# Fitting a nanobody to a DUF4145 domain-containing protein

How does a binder cover a surface where oily side chains lie right beside charged ones? Burying a hydrophobic group is usually favorable, but burying a charge strips away its water, a cost that a polar partner must repay. Our target, a DUF4145 domain-containing protein from Enterobacteriaceae, poses this problem on a largely helical face.

The target sequence: MDFLTFFSKLIEALAWPSVIVFVTHRYKSVLSGLLKSVTSLKVGEHFNATFSAQANEVAIASEEELPQELSTVQISLEKQILDLPPRLAILDAWKMVEDAIIFSLDKNNLMTTITMKEEIIRRTPQKGLLLLRNKGYLTTKQARLMNELRMMRNKVIHANLGIEPTQEDAENYVRSALAFINLLKNE

The starting nanobody: QVQLVESGGALVQPGGSLRLSCAASGFTSPLYMMRWYRQAPGKEREWVAGILINLDIIKYEDSVKGRFTISRDDARNTVYLQMNSLKPEDTAVYYCAKLGRSSSYGLGTYWGQGTQVTVSS

All structures and binding outcomes here are computational estimates, and none has been measured. Residues are numbered sequentially along each chain, without an antibody numbering scheme. Each variant is made from, and compared with, the best design so far, which we call the template.

## 1. G108Y in CDR3

Would G108Y hurt the binder's grip on the target? No, it is predicted to improve it. The binder's Gly108 has no steady contact, whereas tyrosine brushes the target's Glu118, Ile120 and Ile121, and the binder shifts position. The added surface may help, as may a less flexible loop. This variant becomes the template.

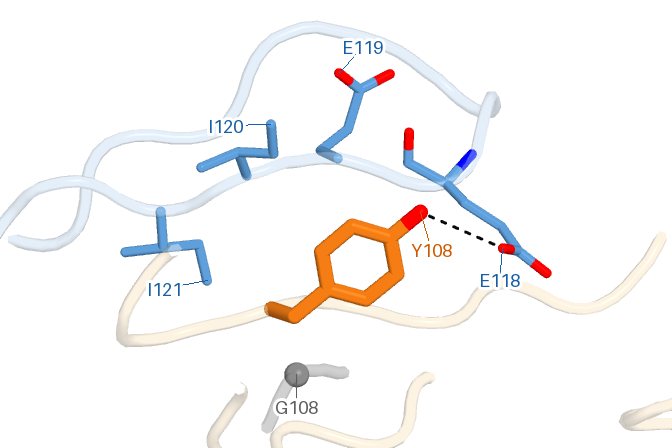
G108Y near target Glu118, Glu119, Ile120 and Ile121, with the old side chain in gray, the new one in orange and target residues in blue. Here and below, any dashes link polar atoms that lie close in one sampled model; some don't hold up in repeat predictions, and the text doesn't count them.

## 2. I57E in CDR2

Is I57E something we would regret ordering? Probably, since predicted binding gets far worse. The binder's Ile57 rests against the target's Phe103 and Lys185, and with glutamate the binder can no longer be placed reliably. A nearby lysine might seem to invite an acid, but burying a charge beside the phenyl ring probably costs too much. Ile57 stays.

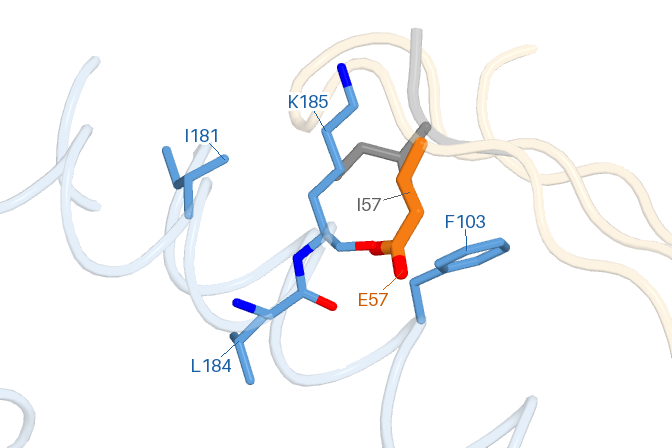
I57E laid onto the template's pose, beside target Phe103, Ile181, Leu184 and Lys185.

## 3. N54D in CDR2

Would N54D tighten or loosen the grip? Tighten it, according to the prediction. The binder's Asn54 has no consistent partner, and aspartate only grazes the target's Leu77. The replacement adds negative charge with little change of shape, but so faint a contact does not explain the gain. We carry Asp54 forward.

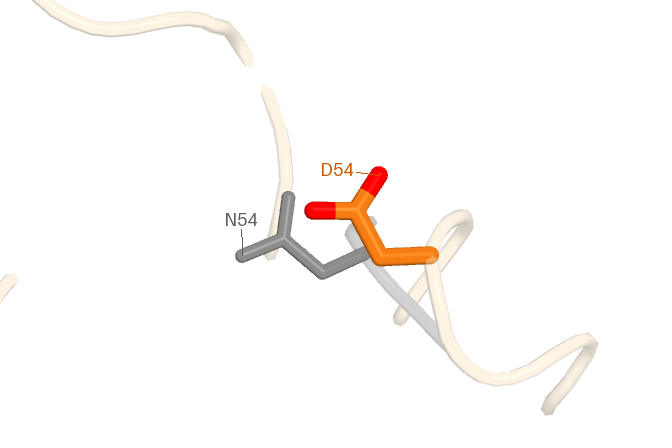
N54D, with no target residue close enough to be drawn.

## 4. L107Y/T109D in CDR3

Does L107Y/T109D gain or lose affinity compared with the template? It gains predicted affinity. The binder's Leu107 lies against the target's Ile102, Met111 and Arg122, with a backbone hydrogen bond to Arg122. Tyrosine keeps the Ile102 contact, hydrogen-bonds to target Asp99 and pairs backbone to backbone with target Ile121. The binder's new Asp109 also leans on Ile121, where threonine had no steady contact.

Elsewhere, binder Arg101 reaches target Lys95, while binder Asp56 lets go of target Val73 and Lys185. A ring tipped with a hydroxyl plausibly suits this mixed surface, but we cannot credit either replacement alone. Both enter the template.

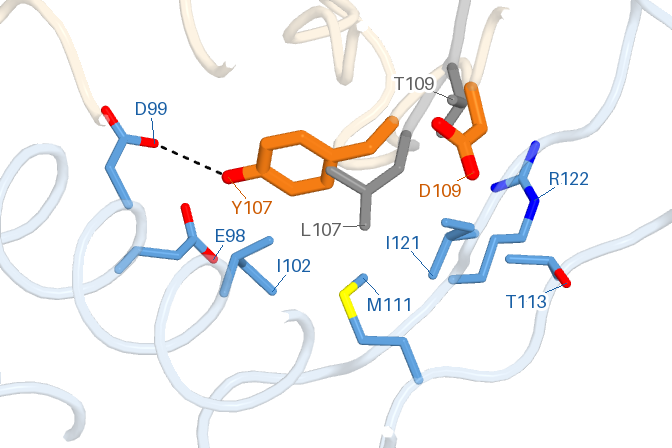
L107Y/T109D among target residues including Asp99, Ile102, Met111, Ile121 and Arg122.

## 5. Y108F in CDR3

Would Y108F hurt the grip? No, binding is expected to hold steady. In the current template, binder Tyr108 sits against target Ile120. Phenylalanine makes no lasting contact, although binder Met33 picks up target Asp99 and binder Asp56 picks up target Ser71 and Val73. The hydroxyl appears dispensable, but with no gain from removing it, Tyr108 remains.

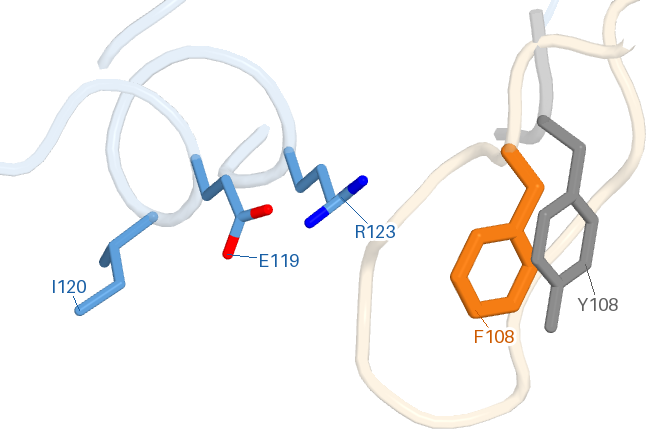
Y108F beside target Glu119, Ile120 and Arg123.

## 6. I51L/Y107Q in CDR2 and CDR3

Would we regret ordering I51L/Y107Q? Probably, as computed binding falls sharply. Binder position 51 only skims target Phe103 with either side chain. Binder Gln107, however, loses the tyrosine's hold on target Asp99, Ile102 and Ile121. The binder moves, and among other rearrangements its Arg101 loses a salt bridge to target Glu98. Losing the ring seems the likelier cause, though the pair leaves that unproven. Neither replacement is kept.

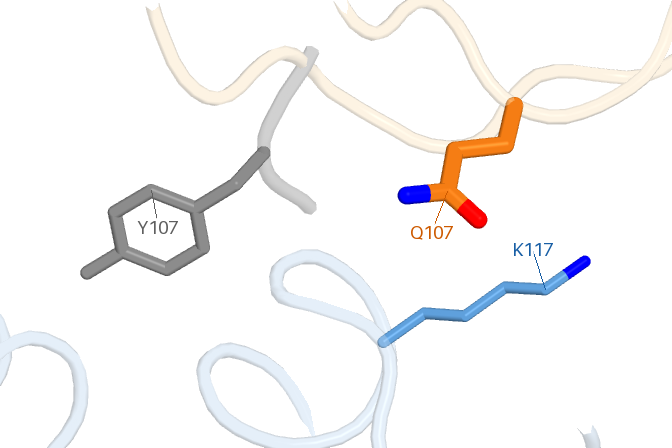
Y107Q near target Lys117, with the old binder laid onto the new pose.

## 7. I57L in CDR2

Would I57L tighten or loosen the grip? Likely neither, by the prediction. Leucine preserves the isoleucine's contacts with target Phe103 and Lys185 and adds target Ala100 and Ile181. Taken with I57E, this suggests that hydrophobic character matters more here than exact branching, and that touching more residues need not help. The template keeps Ile57.

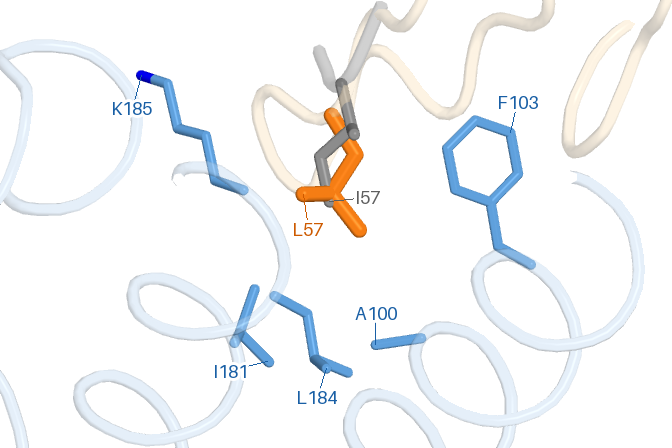
I57L with target Ala100, Phe103, Ile181, Leu184 and Lys185.

## 8. R35H in CDR1

Does R35H gain or lose affinity? It loses a great deal of predicted affinity. The binder's Arg35 lies against target Asp106 and forms a salt bridge with it, while the histidine variant yields no dependable binding arrangement. Histidine is shorter and mostly uncharged at neutral pH, so it probably supplies neither the reach nor the charge that this aspartate needs. Arg35 stays.

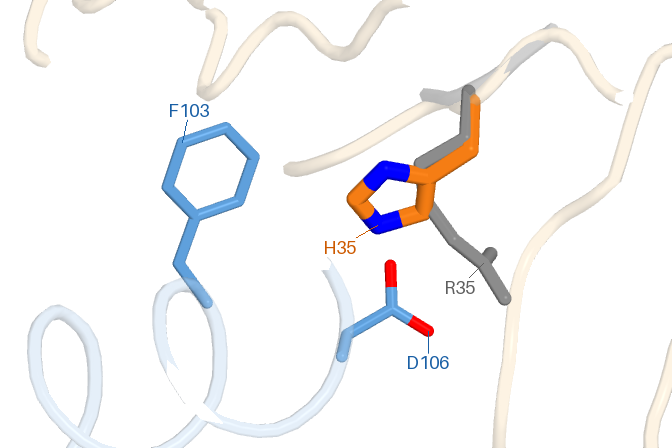
R35H laid onto the template's pose, beside target Phe103 and Asp106.

## 9. Y105G in CDR3

Would Y105G hurt the grip? No, the modelled grip improves. Neither residue at binder position 105 holds a steady contact, so direct contacts offer no explanation. Elsewhere, binder Met33 gains target Asp99 and binder Asp56 gains target Ser71 and Val73, though binder Trp47 leaves target Phe103. Binder Arg101 also escapes the like charge of target Lys95. Glycine may let the loop settle more comfortably, and it joins the template.

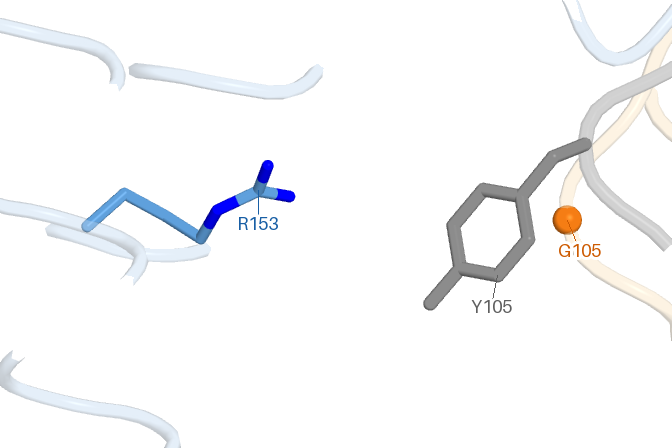
Y105G with target Arg153.

## 10. L52F in CDR2

Is L52F an order we would regret? Probably, because predicted binding is much weaker. The binder's Leu52 nestles against target Asp99 and Phe103, and with phenylalanine the binder's placement becomes uncertain. Pairing aromatic rings sounds attractive, but the larger, stiffer side chain may simply not fit. Leu52 is retained.

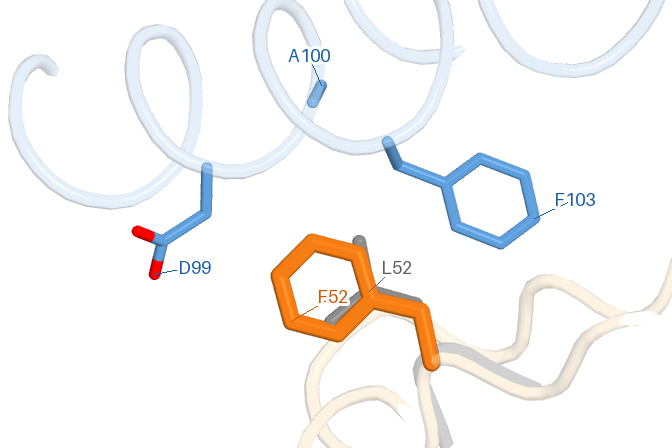
L52F beside target Asp99, Ala100 and Phe103.

## 11. M33L in CDR1

Would M33L tighten or loosen the grip? Loosen it greatly, in the prediction. The binder's Met33 spans target Asp99 and Phe103, whereas leucine reaches only Phe103. Binder Asp56 also loses its polar links to target Ser71 and Lys185. Methionine's longer, unbranched chain probably follows this surface in a way that leucine cannot, so the template keeps it.

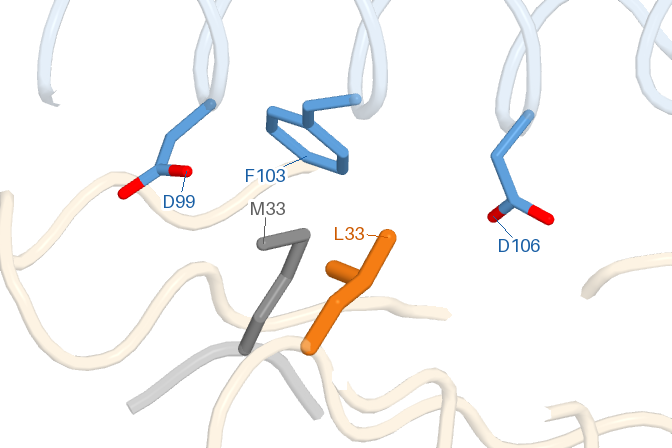
M33L with target Asp99, Phe103 and Asp106.

## 12. G106D in CDR3

Does G106D gain or lose affinity? Neither, as computed affinity is about the same. The binder's Gly106 lightly touches target Ile121, and aspartate instead grazes target Arg122 and Arg123. Binder Lys59 adds a hydrogen bond to the backbone of target Leu184. The new acid forms no salt bridge, perhaps because water screens it from the arginines. Gly106 stays.

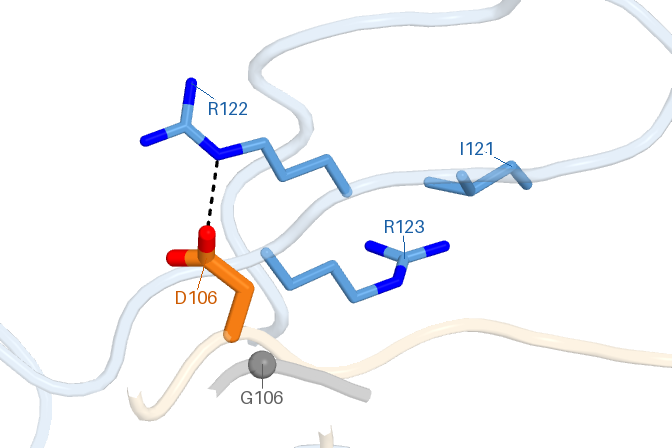
G106D near target Ile121, Arg122 and Arg123.

## 13. D56F in CDR2

Would D56F hurt the grip? Yes, it is predicted to weaken binding severely. The binder's Asp56 hydrogen-bonds to target Ser71, rests on Val73, and holds Lys185 through a salt bridge and a backbone hydrogen bond. Phenylalanine retains only the Val73 contact. Binder Tyr32 also loses target Asp99, and binder Lys59 its bond to target Glu187. Hydrophobic bulk seems a poor substitute for these polar links, and Asp56 remains.

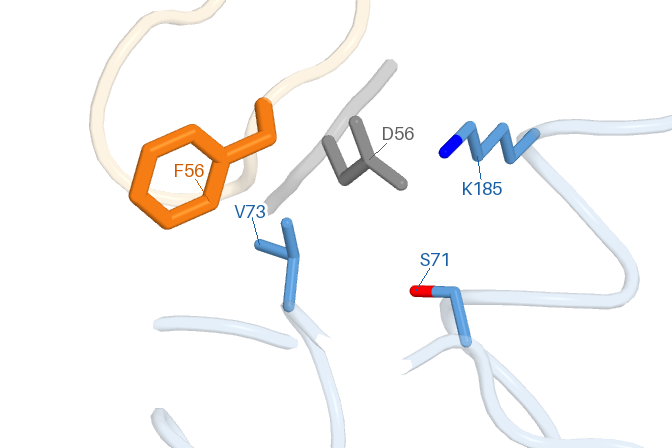
D56F beside target Ser71, Val73 and Lys185.

## 14. L52Y/K59S in CDR2

Would we regret ordering L52Y/K59S? Probably, for modelled binding gets far worse. Binder Tyr52 keeps target Phe103 but trades Asp99 for a hydrogen bond to target Asp106. Binder Ser59 also keeps Phe103, but lacks the lysine's packing against target Lys107 and Lys185 and its bonds to the backbones of Lys185 and Glu187.

The binder shifts, forming salt bridges from its Arg35 to target Glu118 and from its Asp54 to target Lys95, while its Tyr32 leaves Asp99 and its Met33 leaves Phe103. Crowding at position 52 would agree with L52F, but either replacement could do harm. Neither is kept.

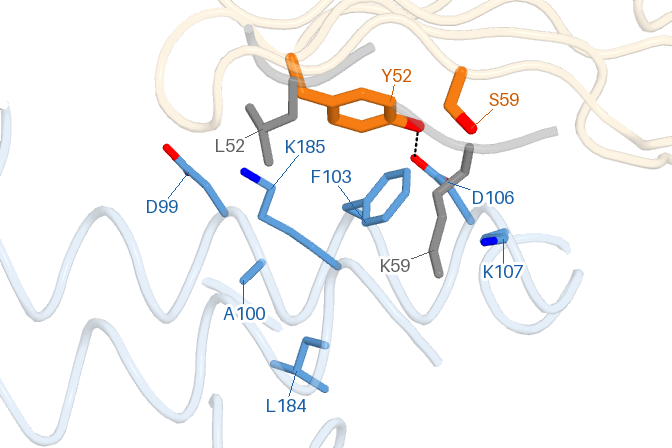
L52Y/K59S among target residues including Asp99, Phe103, Asp106, Lys107 and Lys185.

## 15. L99I in CDR3

Would L99I tighten or loosen the grip? Neither is expected. The binder's Leu99 lies against target Asp106, and isoleucine keeps that contact while adding target Ile102. The position seems to accept either branching pattern, and Leu99 stays.

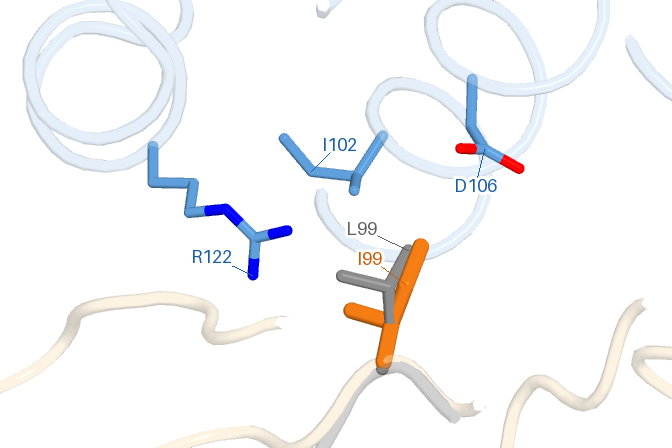
L99I with target Ile102, Asp106 and Arg122.

## What does this target want from a binder?

The best design overall is variant 9, carrying N54D/Y105G/L107Y/G108Y/T109D, and it is predicted to bind far better than the starting nanobody, with a confidently modelled interface.

Its sequence: QVQLVESGGALVQPGGSLRLSCAASGFTSPLYMMRWYRQAPGKEREWVAGILIDLDIIKYEDSVKGRFTISRDDARNTVYLQMNSLKPEDTAVYYCAKLGRSSSGGYYDYWGQGTQVTVSS

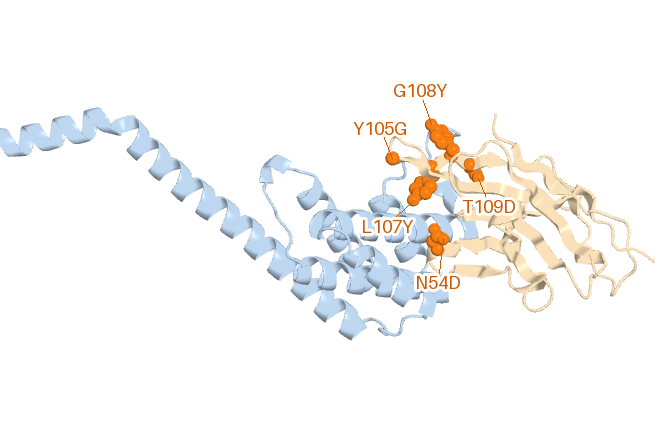
The final complex, with the target in pale blue, the binder in pale orange and side chains that differ from the start as orange spheres.

The predictions favor a closely fitted hydrophobic cover for target Phe103, made of the binder's flexible Met33, compact Leu52 and isoleucine or leucine at 57. Around it they favor polar partners. Binder Arg35, Tyr37 and Trp47 meet target Asp106, binder Tyr32, Arg101 and Tyr107 meet target Asp99, and binder Asp56 and Lys59 hold the region around target Lys185.

The predicted gains lie outside the Phe103 cover: aspartate at binder position 54, glycine at 105, an aromatic ring at 108, and Tyr107 together with Asp109. The predictions argue against an acid at 57, rings at 52 or 56, leucine at 33 and histidine at 35, as well as the paired replacements that remove Lys59 or Tyr107. They favor preserving the fitted center and its charged partners while adjusting the loops around it.